The target is Natterin-3 from Elateriformia, or possibly a single domain of it.

Target sequence: MFPDDLIWENWNSDESLEVPPNAVCGGIDADRSRIYIGRVFHENHLLPAKIIPKKKNAFVAYGGQEHKKSSAQILIENDQNRFEWIEKQGPSIPPNAVKGGTTELGEPLYIGRVWFKGSKTIGKIHPSHGCLYIAFDGLEYGFKKYEIFVRKE

Starting binder sequence: MSLQEQYKIIAIEWAKVDKEFFDAQDRLAEAANGDDAAFFDVVQNVKTAKPSSKYSPEFNAAALEFVRMHKIYMRVLATKEELLKKLKQ

Backbone model:
């Protein structure tokens, strides 16, 4: 019923070791650092981002590359049982998927994650591509099978 | 044609080549058939990648297509970024 009542707070790398206590963790990096759900504006796109406070950066995938960001918005939720991750394959988007951004041409972007090279890492889901894209080690990678972040009823 | 109209045209072209480039990456991954080292070697060295006798003809063909699409992808991206910079004046 409700479109989008998500709470996004500003996050800066200057505060990288401390996140709000209700920040939504969606993954874990290979070195056991927590990965938080974020978003950041990049090149006229609003992109889902992974925020790794221990690494003092947020990261987005764009243009075949990983881009480091010193600031982003971080997702906040007091009742994190409102959300879950479900396995996803194929181009359809569940109606309860959490919108994490928008392309410059207006396509909604969703939040996904995948196990890759020892990391459960967060990225952007492109509905028209049927893919999740992640930033990893300087590059952008695509996956056709992944988890999508959704609201429970 | 206005700068804004030129940008709209290139943004549409960018969206198309973005999909085509990642479709080529997917086909390269499929041709690698589980050889992650070969896949990463081509992706990480896309500017200088060449066919190799140590790889299958199928993989080499997918790698050549990936390299070709990368050139188109980067050319369209560069044009888009240049126009965006002009629009931000």
């Amino acid at each position: 019923m409700f479109p989008d009542d998500l709470i996004w707070e500003n996050w800066n790398s200057d505060e990288s070791l401390e996140v709000p206590p209700n920040a939504v963790c969606g993954g874990i990096d290979a070195d056991r650092s927590r990965i938080y759900i974020g978003r950041v504006f990049h090149e006229n796109h609003l992109l889902p981002a992974k925020i790794i406070p221990k690494k003092k950066n947020a990261f987005v995938a764009y243009g075949g590359q990983e881009h480091k960001k010193s600031s982003a918005q971080i997702l906040i939720e007091n009742d994190q049982n409102r959300f879950e991750w479900i396995e996803k394959q194929g181009p359809s988007i569940p109606p309860n998927a959490v919108k994490g951004g928008t392309t410059e041409l207006g396509e909604p972007l969703y939040i996904g994650r995948v196990w890759f090279k020892g990391s459960k890492t967060i990225g952007k889901i492109h509905p028209s591509h049927g893919c999740l894209y992640i930033a990893f080690d300087g590059l952008e990678y695509g996956f056709k099978k992944y988890e999508i972040f959704v609201r429970k009823e | 044609m206005s700068l804004q109209e030129q940008y709209k045209i290139i943004a549409i072209e960018w969206a198309k080549v973005d999909k085509e480039f990642f479709d080529a990456q997917d086909r390269l991954a499929e041709a690698a058939n589980g050889d992650d080292a070969a896949f990463f070697d081509v992706v990480q060295n896309v500017k200088t990648a060449k066919p190799s006798s140590k790889y299958s003809p199928e993989f080499n063909a997918a790698a050549l297509e990936f390299v070709r699409m990368h050139k188109i992808y980067m050319r369209v991206l560069a044009t888009k970024e240049e126009l965006l910079k002009k629009l931000k004046q």

All the structures and outcomes here are computed by structure prediction, and none comes from an experiment.

## Leucine at 40

Is the phenylalanine 40 to leucine variant predicted to bind less well than the starting design, which is our template? Yes, much weaker binding is predicted.

On the binder's second helix, Phe40 rests against the target's Phe116, Lys117 and Tyr141. Leucine keeps the last two but loses Phe116, and the binder's Phe39 also parts from Tyr141. Leucine is hydrophobic too, but its short, branched shape probably cannot span this patch. Phe40 stays.

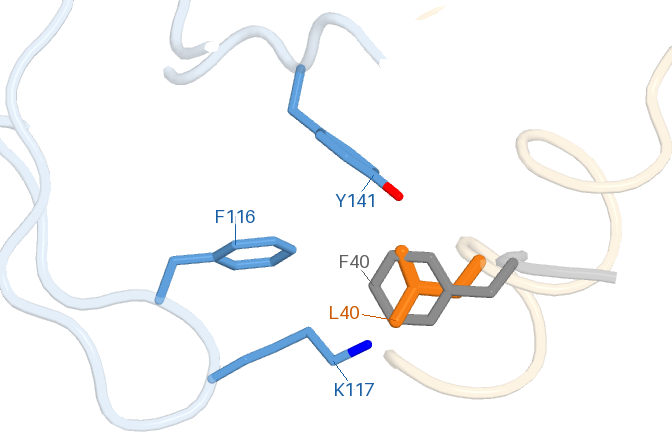
Phenylalanine 40 to leucine beside Phe116, Lys117 and Tyr141, with the old side chain gray, the new one orange and target residues blue. Throughout, dashed lines are the polar contacts of just the one model drawn; only those that persist from model to model count as bonds in the text.

## Tyrosine at 14

Would tryptophan 14 to tyrosine strengthen the binder's modelled grip on the target? Yes, it is predicted to strengthen binding.

Trp14, on the first helix, lies against the target's Tyr62 and Gly63. Tyrosine keeps only Tyr62, while Leu77 on the binder's third helix picks up Gly63. The smaller ring may let the helices settle more comfortably, although the contacts alone do not explain the gain. This variant becomes the template.

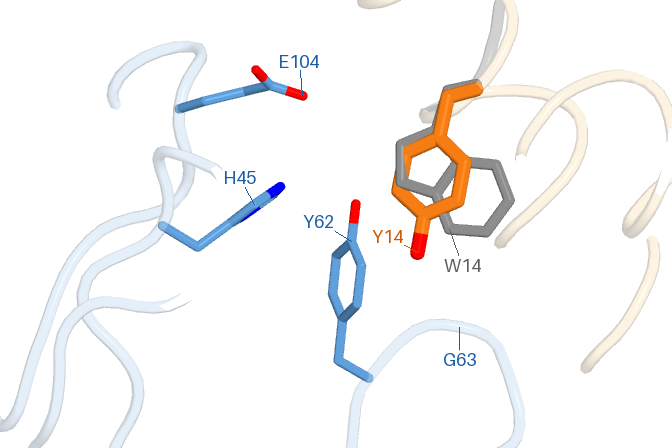
Tryptophan 14 to tyrosine, with the target's His45, Tyr62, Gly63 and Glu104.

## Aspartate at 22

How would predicted binding shift if the binder took on phenylalanine 22 to aspartate? It would likely weaken sharply.

Phe22, on the first helix, presses against the target's Tyr133 and Glu140. With aspartate, the binder cannot be placed reliably on the target. The substitution removes a broad nonpolar ring and would put a negative charge near Glu140, and either could hurt. The template keeps Phe22.

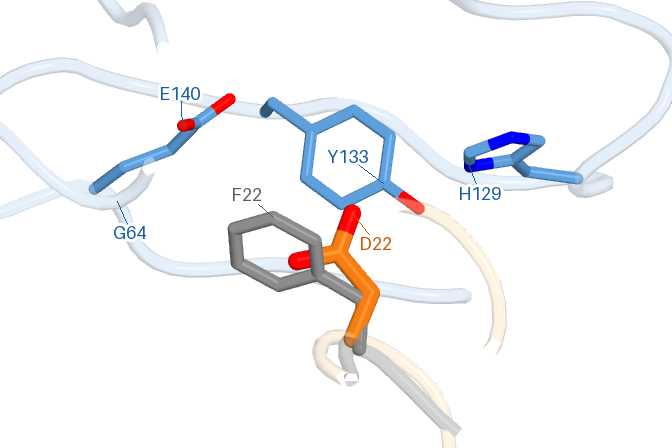
Phenylalanine 22 to aspartate, overlaid on the template's pose near the target's His129, Tyr133 and Glu140.

## Tryptophan at 44

Relative to the template, is the glutamine 44 to tryptophan variant predicted to be a tighter or a looser binder? Much looser.

Gln44, on the second helix, touches the target's Leu139. Tryptophan keeps that contact and adds a hydrogen bond to the target's Tyr141. However, the binder's Phe39 and Val43 both lose Tyr141, and its Gln25 loses a hydrogen bond to the backbone of the target's Glu140. The bulky ring seems to gain its bond by displacing its neighbours, and it is not kept.

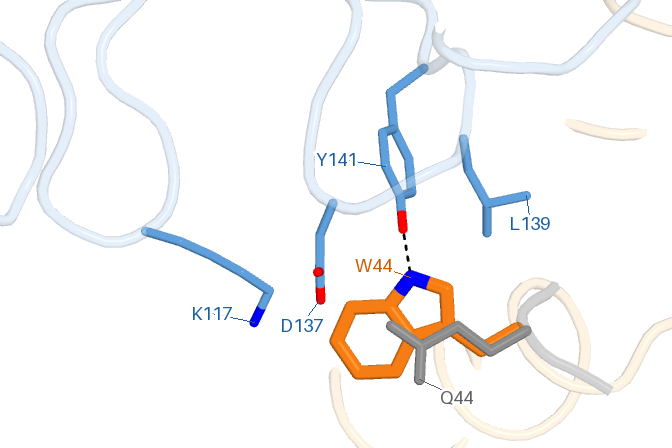
Glutamine 44 to tryptophan, with the target's Lys117, Asp137, Leu139 and Tyr141.

## Alanine at 43

Is the valine 43 to alanine variant expected to bind less well than the template? No, better binding is predicted.

Val43, on the second helix, sits against the target's Tyr141, whereas alanine only grazes Tyr141 and Leu139. The binder's Gln44 also loses Leu139, but contacts form farther away. The binder's Ala11 meets the target's Glu104, Tyr14 reaches Gly63, and Lys80 hydrogen-bonds to the backbone of the target's Glu43. Trimming one side chain may let the whole binder seat better. The template now carries both Tyr14 and Ala43.

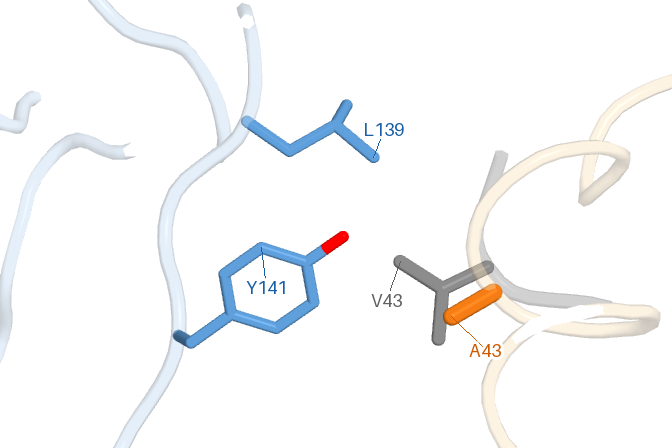
Valine 43 to alanine, beside the target's Leu139 and Tyr141.

## Asparagine at 22

Would phenylalanine 22 to asparagine strengthen the modelled grip? No, it is predicted to weaken it greatly.

The ring that lay against the target's Tyr133 and Glu140 is gone, and again no dependable bound arrangement emerges. Asparagine resembles aspartate but is neutral, so charge repulsion cannot account for both results. The shared problem is more likely the loss of a large nonpolar surface. Phe22 remains.

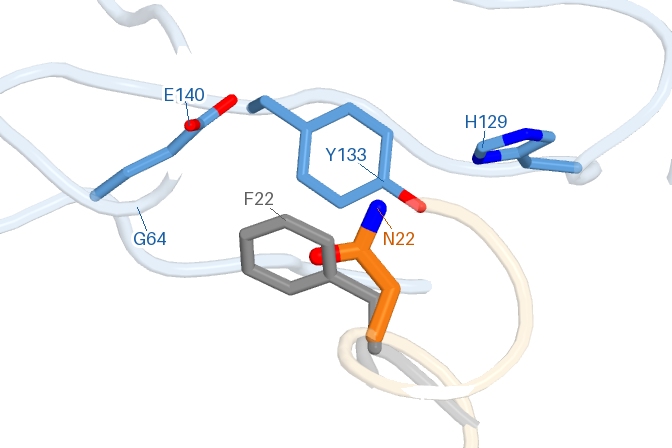
Phenylalanine 22 to asparagine, superimposed on the template's pose near the target's His129, Tyr133 and Glu140.

## Aspartate at 80

How would predicted binding shift with lysine 80 to aspartate? It would probably become far weaker.

From the third helix, Lys80 forms a salt bridge with the target's Glu104 and hydrogen-bonds to its Tyr62 and the backbone of its Glu43. With aspartate, the model finds no convincing placement for the binder. A short, negative side chain presumably cannot reach these partners and would be repelled by the glutamates. The template retains Lys80.

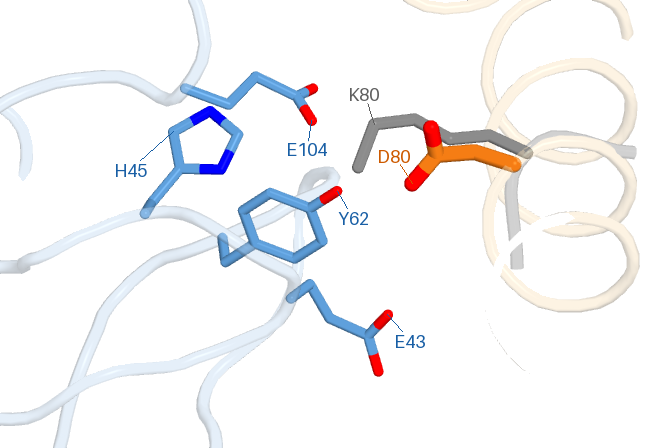
Lysine 80 to aspartate, laid over the template's pose with the target's Glu43, His45, Tyr62 and Glu104.

## Phenylalanine at 14

Is the tyrosine 14 to phenylalanine variant expected to bind more tightly or more loosely than the template? Far more loosely.

In the current template, Tyr14 lies against the target's Tyr62 and Gly63 and hydrogen-bonds to the Gly63 backbone. Phenylalanine lacks only the hydroxyl, yet leaves the binder's position uncertain. This suggests that the site wants a hydrogen-bonding group on the ring, something the original tryptophan also had. Tyr14 stays.

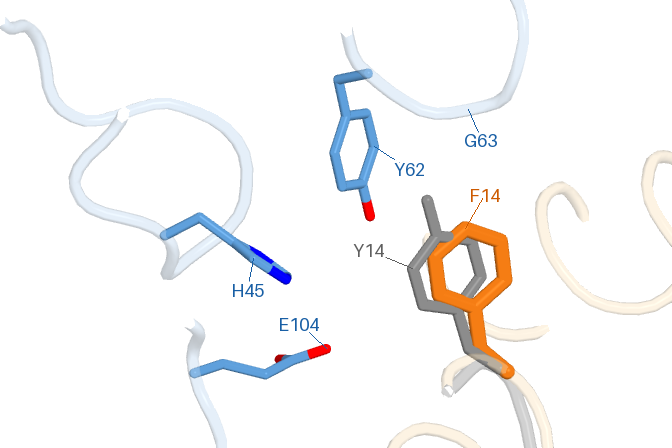
Tyrosine 14 to phenylalanine, placed on the template's pose beside the target's His45, Tyr62, Gly63 and Glu104.

## Tryptophan at 11

Is weaker binding predicted for the alanine 11 to tryptophan variant? Yes, its computed binding is much weaker than the template's.

Ala11, on the first helix, fits against the target's Glu104. Tryptophan hydrogen-bonds to that glutamate and touches the neighbouring Leu105. Along the same helix, though, Tyr14 loses both its packing and its hydrogen bond with the target's Gly63, and Lys19 leaves the target's His129. The large ring probably wedges the helix out of place, so Ala11 is retained.

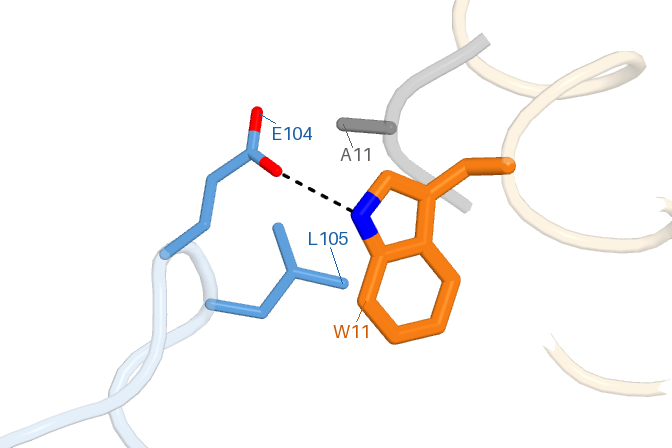
Alanine 11 to tryptophan, next to the target's Glu104 and Leu105.

## Glutamate at 19

Would lysine 19 to glutamate tighten the computed grip? No, it is predicted to loosen it considerably.

Lys19, on the first helix, leans on the target's His129, while glutamate finds no consistent partner. The binder's Asp18 takes over His129, but Ala11 loses the target's Glu104, and Tyr14 loses Tyr62 and its hydrogen bond to Gly63. The helix appears to shift, though the contacts cannot tell us whether charge or side-chain length is responsible. The substitution is dropped.

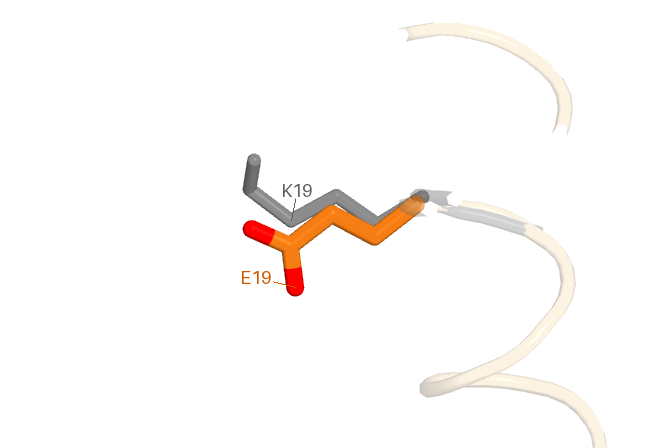
Lysine 19 to glutamate, with the old binder laid onto the new pose and no target residue near enough to draw.

## Methionine at 40

How would predicted binding shift if the binder took on phenylalanine 40 to methionine? It would probably stay about the same.

Methionine reaches all of phenylalanine's partners on the target: Phe116, Lys117 and Tyr141. Leucine missed Phe116, so the comparison suggests that hydrophobic reach matters more here than an aromatic ring. With no clear gain, the template keeps Phe40.

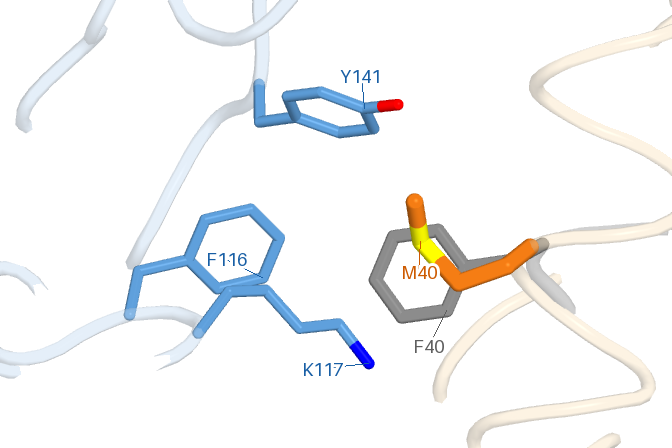
Phenylalanine 40 to methionine, with the target's Phe116, Lys117 and Tyr141.

## Histidine at 18

Relative to the template, is the aspartate 18 to histidine variant a tighter or a looser binder in the model? Neither, as its predicted affinity roughly matches the template's.

Asp18, on the first helix, only brushes the target's His126 and His129. Histidine nestles against His129 and Tyr133 and hydrogen-bonds to Glu140, while the binder's Asp23 gains a salt bridge with the target's Lys144. In exchange, the binder's Gln25 and Lys80 each lose a hydrogen bond to the target's backbone, and Phe39 loses Tyr141. Gains and losses seem to cancel, and Asp18 stays.

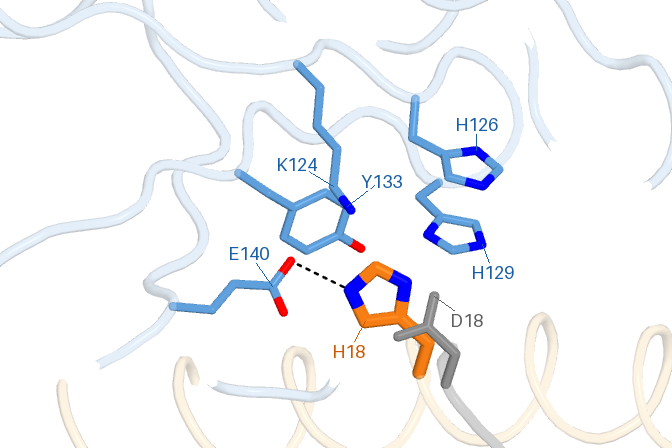
Aspartate 18 to histidine, among the target's His126, His129, Tyr133 and Glu140.

## Arginine at 22

Is the phenylalanine 22 to arginine variant predicted to bind less well than the template? Yes, far poorer binding is expected.

Arginine preserves phenylalanine's contact with the target's Tyr133 and forms a salt bridge with Glu140. The binder's Asp26 also pairs with the target's Lys144. Yet Tyr14 comes away from the target's Gly63, and Gln25 loses its hydrogen bond to the Gly142 backbone. As with aspartate and asparagine, a polar side chain seems unable to seat the helix as the ring does, even with a complementary charge. Phe22 is kept.

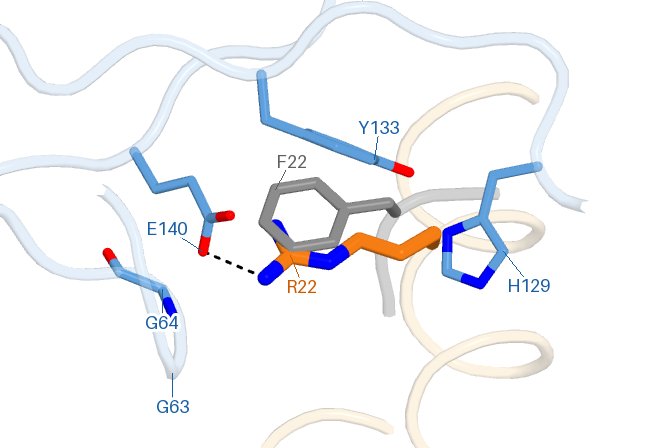
Phenylalanine 22 to arginine, with the target's Gly63, His129, Tyr133 and Glu140.

## Tryptophan at 14

Would tyrosine 14 to tryptophan, restoring the original residue, strengthen the modelled grip? No, it is predicted to weaken it markedly.

Tryptophan still meets the target's Tyr62 but gives up tyrosine's packing and hydrogen bond with Gly63. The binder's Tyr73 bonds to that backbone instead, while Ala11 loses the target's Glu104 and Lys80 loses the Glu43 backbone. Taken with the phenylalanine result, this suggests that both ring size and the hydroxyl matter. Tyr14 remains.

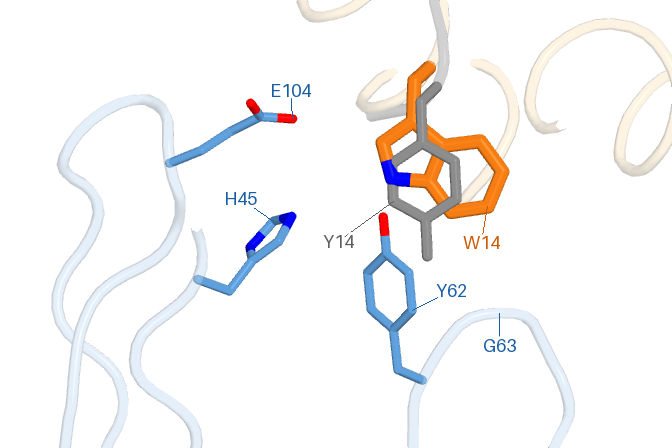
Tyrosine 14 to tryptophan, beside the target's His45, Tyr62, Gly63 and Glu104.

## Asparagine at 43

How would predicted binding shift with alanine 43 to asparagine? It would likely fall steeply.

Ala43 makes only light contact with the target's Leu139 and Tyr141, yet with asparagine there is no trustworthy model of the complex. Since valine also fared worse than alanine, room is probably limited here, and a polar amide may suit these largely nonpolar neighbours poorly. Ala43 stays.

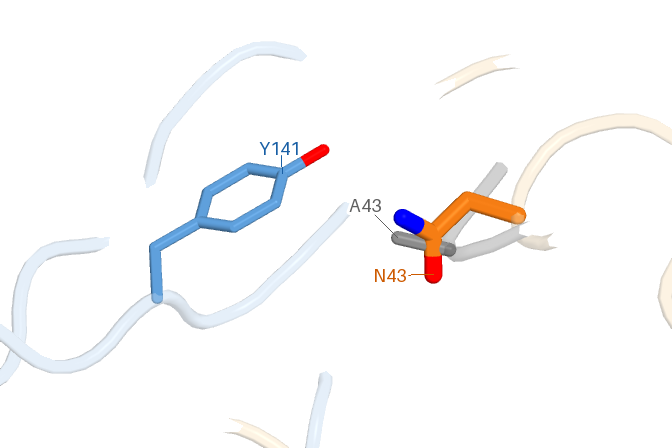
Alanine 43 to asparagine, overlaid on the template's pose by the target's Tyr141.

## What this target wants

The best design carries two substitutions, tryptophan 14 to tyrosine and valine 43 to alanine. It is predicted to bind far better than the starting design, and its interface is modelled with confidence.

Final binder sequence: MSLQEQYKIIAIEYAKVDKEFFDAQDRLAEAANGDDAAFFDVAQNVKTAKPSSKYSPEFNAAALEFVRMHKIYMRVLATKEELLKKLKQ

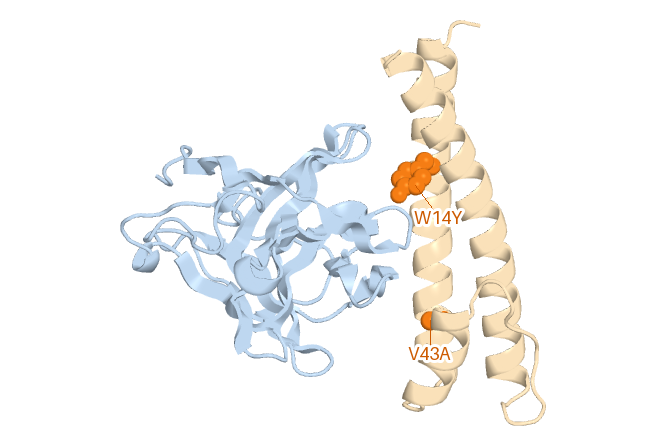
The final complex, with the target pale blue, the binder pale orange and the side chains that differ from the start as orange spheres.

The predictions favor tyrosine at binder position 14, against the target's Tyr62 and Gly63, and phenylalanine at 22, against Tyr133 and Glu140. Position 40 suits phenylalanine or methionine, both of which reach the target's Phe116 as well as Lys117 and Tyr141. Lysine is favored at 80, among the target's Glu43, Tyr62 and Glu104, and at 19, beside His129. Positions 11 and 43 do best with a small alanine, while 18 accepts aspartate or histidine.

The binder's Tyr7, Gln25, Phe39, Tyr73, Leu77 and Leu84 also contribute to the modelled interface, but their needs are untested.

The predictions argue against bulky rings at 11 and 44, polar residues at 22, acidic ones at 19 and 80, leucine at 40, asparagine at 43, and phenylalanine or tryptophan at 14. Above all, they favor a good fit across the whole interface over a new hydrogen bond or salt bridge that costs contacts elsewhere.